# A minibinder against TsaE, mutation by mutation

The binder covers an exposed β-strand of the bacterial tRNA threonylcarbamoyladenosine biosynthesis protein TsaE, together with a neighbouring patch of mostly hydrophobic side chains bordered by helices and loops. It is 75 residues long and meets this surface mainly with its first strand and first helix. All structures and changes in binding described here are computed, and none has been checked by measurement.

Target sequence: MKKLDVKHGAKRSPTAKKAGSRQERPTDSETTTHSEEATFELARAMARRFRGREVVLLSGELGAGKTIFAKGIAAGLGMKSCAQVCSPSFTIMNIYQARFPIFHFDLYRLEKSADILDLGWEDYLDRGVVIVEWGERIPFDLDAIRVDIKKGKGDERIIEVSMPKP

Starting binder: MKEKNAEIGVGGFLPINDEYLELFVDFTKKFPKAGIEAVKKQIEVVKKDPEIDEEERKEYVEFLKKAIKRLEKLL

Co-folded model of the target and the binder:
Amino acid sequence: MKKLDVKHGAKRSPTAKKAGSRQERPTDSETTTHSEEATFELARAMARRFRGREVVLLSGELGAGKTIFAKGIAAGLGMKSCAQVCSPSFTIMNIYQARFPIFHFDLYRLEKSADILDLGWEDYLDRGVVIVEWGERIPFDLDAIRVDIKKGKGDERIIEVSMPKP
Amino acid sequence: MKEKNAEIGVGGFLPINDEYLELFVDFTKKFPKAGIEAVKKQIEVVKKDPEIDEEERKEYVEFLKKAIKRLEKLL
């Protein structure tokens, strides 16, 4: 279903216009965090610069910190109570209000591409910030911020961020 | 945690804002029963929230009931 290909029609990259002239936005990075709080703050700092149409694809094994990262994104967008950003493993899709609408999906329970498409998540790519846990399960390419979270020793998390190309 | 890949629910927090009400209704239109359950759950949270005064609470609950009526029309 390509009816919602907003990337090609509506925008190039939400951060591409003036971001290149500033040279402060990382295109690829790796950070090691040593606590859930540090993972949260990394996501919070990243999201403060969002312009409102970012797509964030979170990948990592169960328990790696994807939901913690999503909470950080919500906090960086000014959401008053990040406790409302709970694991959507039961609900699959959540919507929150912050400086922008946040559309939060968790694809863990969806194994078939048709089930993923039936959610209609593409309808929201140009209407707010989209966060997808288990984002590697999306069956087509997106111009998105990709966050891969791997467990290290103990509480360490190795977090790779890949920015969309302008 | 691979119980069922067809179990679909909708969650979130609906602020007192008519623009977001329209967005929420549109977001949940494919799953109006799940949307109704999410708003009902939010009503229970609002009823018990000690940081909301009673007049603000009443206004919020009435707004959330309006959201339920909107979603019930989609059933």

In the starting model, binder G11 and F13 make backbone hydrogen bonds to the target strand around I95. The binder helix lays Y20, L23, F24 and F27 across the sheet, while binder D26 and K30 reach toward target Y124, R127 and D118. Each mutant is made from the best design so far, the parent, and compared with it.

1. F31Y adds a hydroxyl to a ring in the loop after the binder helix, where F31 rests against target M93. For this mutant, the interface is predicted to be weaker, and the parent stays. The binder can no longer be placed reliably, so there are no new contacts to read. Possibly the hydroxyl is poorly accommodated beside the nonpolar methionine.

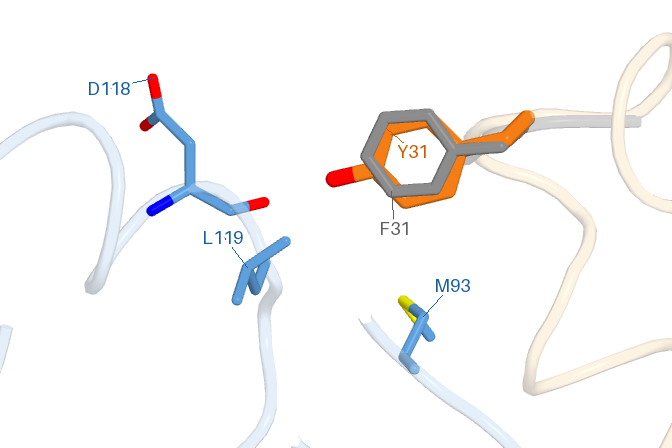
F31Y laid onto the parent's pose, with the old side chain in gray, the new one in orange, and target M93, D118 and L119 in blue. Dashes in these pictures mark polar contacts in a single prediction; the text follows the consensus of the predictions, so the two can differ.

2. The binder is altered by A6M, just ahead of its strand, where alanine makes no lasting contact with the target. Its predicted grip is thereby tightened, and this mutant becomes the parent. M6 lies against target I92 and M93, and the pose shifts: binder M1 reaches target L110, while binder E7 meets target T91 and pairs its backbone with I92. The long, flexible side chain probably covers hydrophobic surface that alanine cannot reach, helping to seat this end of the strand.

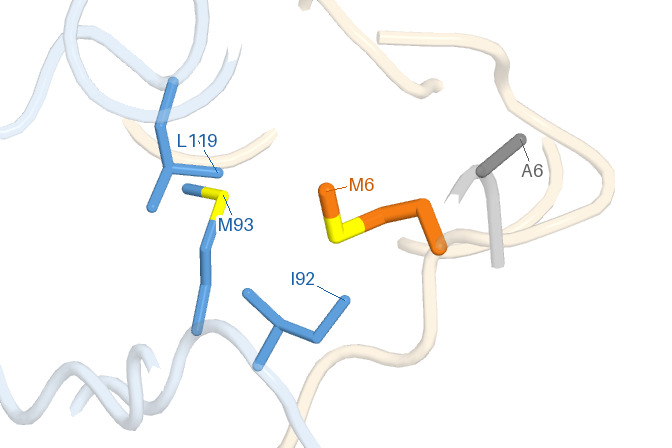
A6M, with the old binder laid onto the new pose, beside target I92, M93 and L119.

3. V10T+L23E changes a strand valine that grazes target Q84 and I95, and a helix leucine that sits on target P101 and F103. So here's the deal with this mutant: it is predicted to bind far worse. No dependable pose emerges. A carboxylate facing proline and phenylalanine would be costly to strip of water, although its effect cannot be separated from that of the more polar threonine.

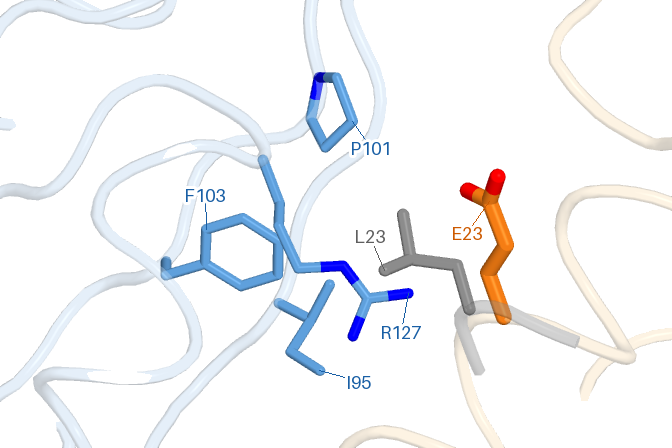
L23E, with target I95, P101, F103 and R127.

4. Y20F removes the hydroxyl from a helix residue that leans on target Q97. The interface of this mutant is computed to be stronger, and Y20F is carried forward with A6M. F20 now contacts target I95 and Y96 as well as Q97, and binder F13 gains a backbone hydrogen bond with Q97. Without a hydroxyl to keep solvated, the ring can presumably settle closer against the target strand.

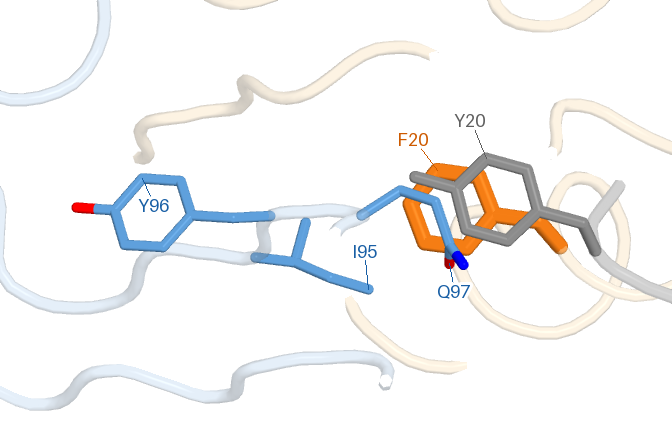
Y20F, with target I95, Y96 and Q97.

5. V10L+F24R alters a strand residue and a helix residue that both bear on target I95 in the parent. The modelled grip is greatly loosened, and the pair is dropped. The mutant has no trustworthy placement. Arginine would bring a charge against a hydrophobic side chain, and leucine may fit the strand less well than β-branched valine, so either or both could be responsible.

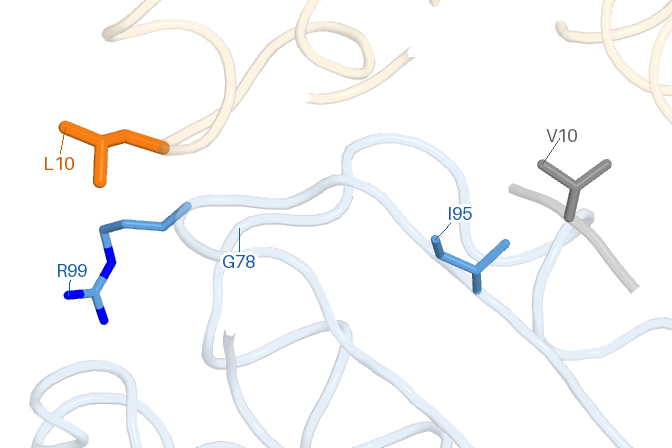
V10L laid onto the parent's pose, with target G78, I95 and R99.

6. F27L replaces the helix ring that spans target M93, N94, I95, F103, F105 and Y124. Here the prediction is that the mutant binds much worse. L27 retains F103 and Y124, with a backbone hydrogen bond to the latter, and picks up D123, but loses the rest. The pose shifts, and although binder K30 gains a salt bridge to target D123, V10 leaves target I95, and G11 and F13 lose their backbone bonds to target Q97. Leucine seems too small to fill this site while the strand stays fully paired.

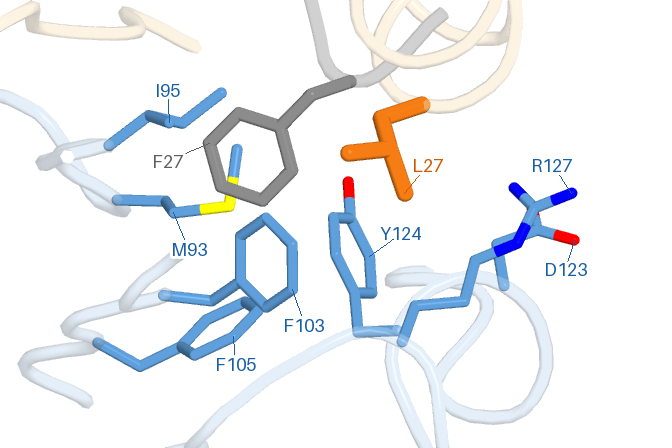
F27L, with target M93, I95, F103, F105, D123, Y124 and R127.

7. G11M puts a side chain on the strand glycine whose backbone, in the current parent, pairs with target I95 and Q97. For this mutant, the predicted interface is far weaker. M11 touches target Q84, S87 and Y96 and keeps the bond to I95, but not the one to Q97. Binder M6 also loses target I92, V10 loses I95, and F13 loses Q97. Making room for methionine apparently disturbs the strand more than its new contacts can repay.

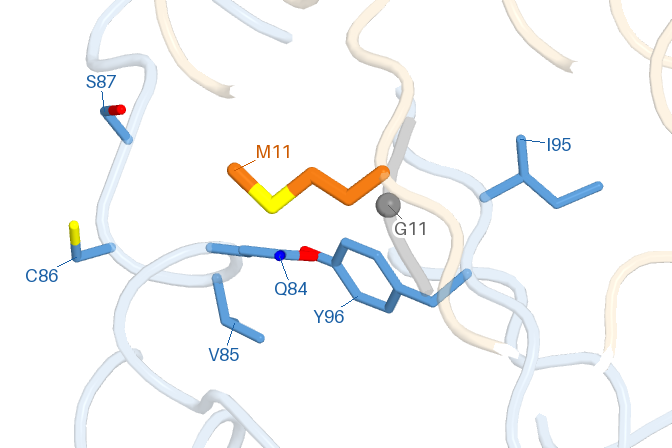
G11M, with target Q84, V85, C86, S87, I95 and Y96.

8. The binder is altered by V10Y+F13Q, at the valine resting on target I95 and the loop residue whose backbone bonds to target Q97. Its computed grip slackens sharply. Y10 only brushes I95, and Q13 has no more than a glancing contact with target Q84. Glutamine could in principle make the same backbone bond, so its loss suggests a local rearrangement, which either mutation might cause.

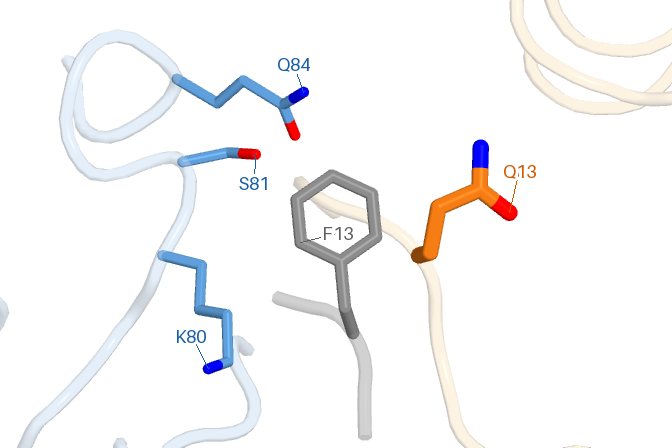
F13Q, with target K80, S81 and Q84.

9. V10W changes that same valine alone, putting a large indole in place of its compact contact with target I95. The upshot is that this mutant is expected to bind far worse. W10 hardly reaches I95. Binder E7 gains target F90, but the hydrogen bonds from F13 to target Q97 and from D26 to target Y124 disappear. The ring probably cannot fit where valine does, which would also be consistent with the mutant carrying V10Y.

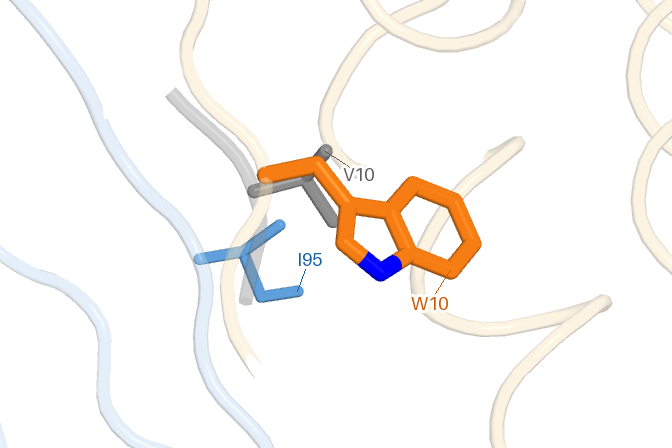
V10W, with target I95.

10. L23V shortens the helix residue that now lies across target I95, P101 and F103. The interface of this mutant is modelled as weaker, so leucine stays. V23 holds only F103, and binder D26 loses its hydrogen bond to target Y124, although M1 gains a backbone hydrogen bond to target D118. Valine is hydrophobic too, but it appears to lack the reach to cover this patch.

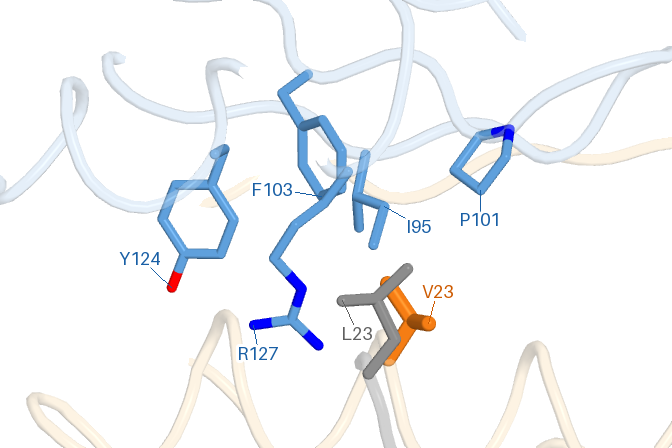
L23V, with target I95, P101, F103, Y124 and R127.

11. G11S gives a small polar side chain to the glycine that pairs with target I95 and Q97. The predicted grip is thereby loosened. S11 contacts target Q84, but its backbone pairing is gone, as is the bond from binder F13 to Q97. The penalty is milder than with methionine, yet both results suggest that the strands pair best with no side chain here.

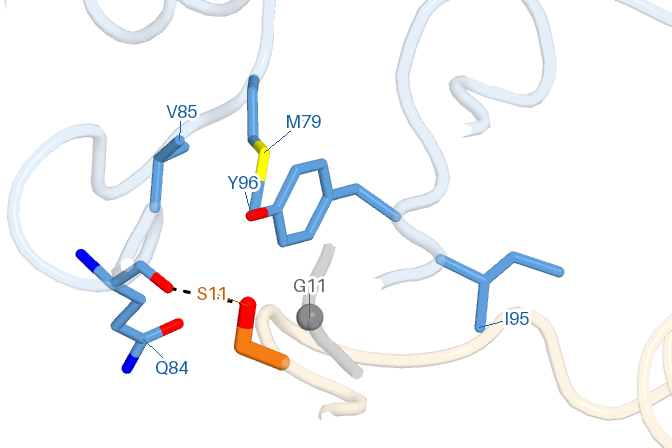
G11S, with target M79, Q84, V85, I95 and Y96.

12. E7K+F24L reverses the charge of a strand residue that touches target T91 and pairs with I92, and trims a helix residue lying on target I95. So here's the deal with this pair: it is predicted to bind better, and both mutations join the parent. K7 keeps the old contacts and adds a backbone bond with target M93, while L24 only skims I95. Binder M1 gains backbone hydrogen bonds to target D115 and D118. Longer strand pairing may explain the gain, but neither mutation is tested alone, so neither can take the credit.

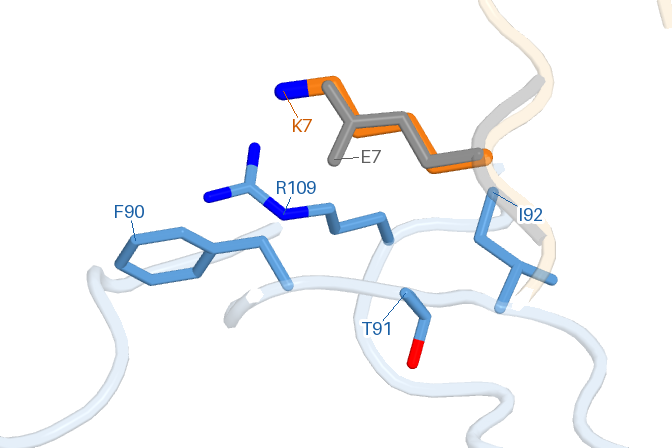
E7K, with target F90, T91, I92 and R109.

13. F27Y+K30R adds a hydroxyl to the ring seated among target M93, N94, I95, F103, F105 and Y124, and replaces the loop lysine that bonds to the backbone of target D118. For this mutant, the computed interface is far weaker, and the parent stands. No convincing bound arrangement is found. Burying a hydroxyl in that largely nonpolar site is a plausible cause, but the bulkier arginine may also contribute.

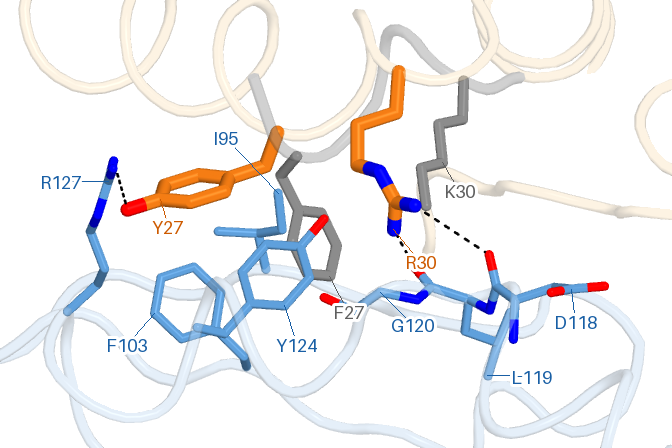
F27Y+K30R, with target I95, F103, D118, L119, G120, Y124 and R127.

14. The binder is altered by D49N, which neutralizes a loop residue with no persistent target contact. Its grip is predicted to loosen greatly. N49 makes only faint contact with target S81 and Q84, and the contacts do not explain so large a loss.

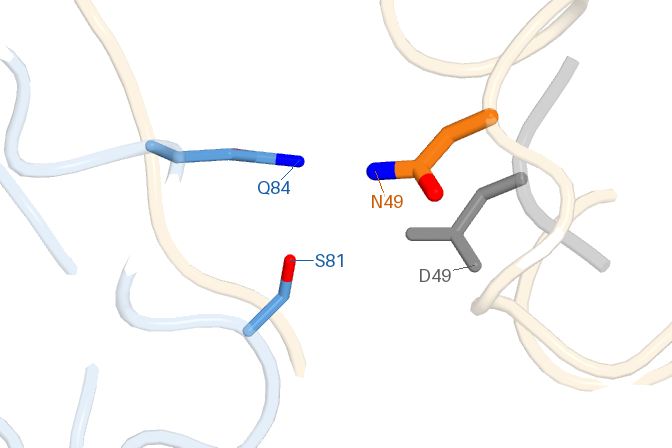
D49N, with target S81 and Q84.

15. D49Y puts an aromatic ring in place of the same aspartate, which has no stable partner on the target. The verdict for this mutant is much worse predicted binding, and it is not kept. Its position on the target is uncertain. Since a similar-sized amide and a large ring both fare badly, the carboxylate may support the binder's own loop or its charge balance, though this is conjecture.

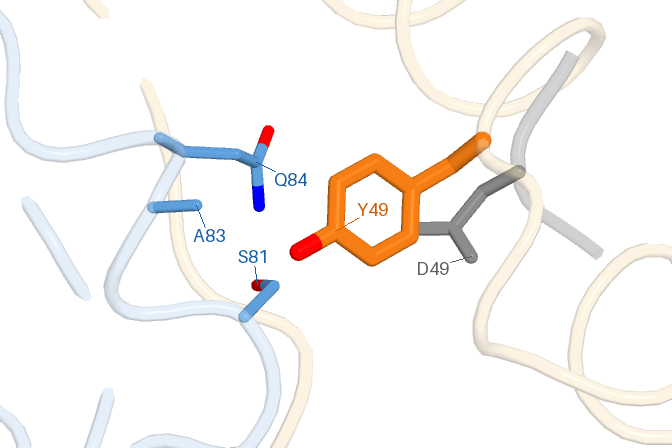
D49Y, with target S81, A83 and Q84.

The best design of the series carries A6M+E7K+Y20F+F24L. It is predicted to bind far better than the start, with a confidently modelled interface.

Final binder: MKEKNMKIGVGGFLPINDEFLELLVDFTKKFPKAGIEAVKKQIEVVKKDPEIDEEERKEYVEFLKKAIKRLEKLL

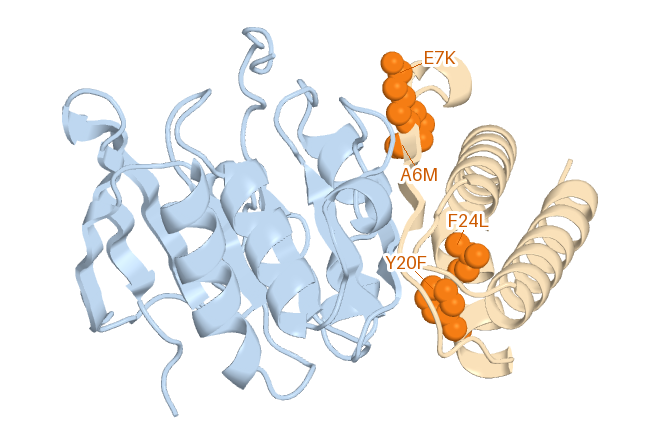
The whole final complex, with the target in pale blue, the binder in pale orange, and the side chains that differ from the start as orange spheres.

The predictions favor a binder that pairs a strand along target I92 to Q97, here through the backbones of K7, G9 and G11. Glycine is preferred at binder position 11, and compact valine over a bulky ring at 10. Just before the strand, a long hydrophobic side chain such as M6 covers target I92 and M93, while binder M1 extends the interface to target L110, D115 and D118.

On the binder helix, the predictions favor nonpolar side chains of the appropriate reach: phenylalanine at 20 against target I95 and Q97, leucine at 23 across I95, P101 and F103, and phenylalanine at 27 in the central hydrophobic site. Phenylalanine is also preferred just beyond it at 31, against target M93. Binder K7 and L24 are supported only as a pair. The changes to avoid are shrinking 23 or 27, adding a hydroxyl at 20 or 31, giving 11 a side chain, and replacing D49, despite its lack of steady contact. Charges at 23 or 24 and tyrosine at 27 also look unfavorable, though that evidence comes only from double mutants.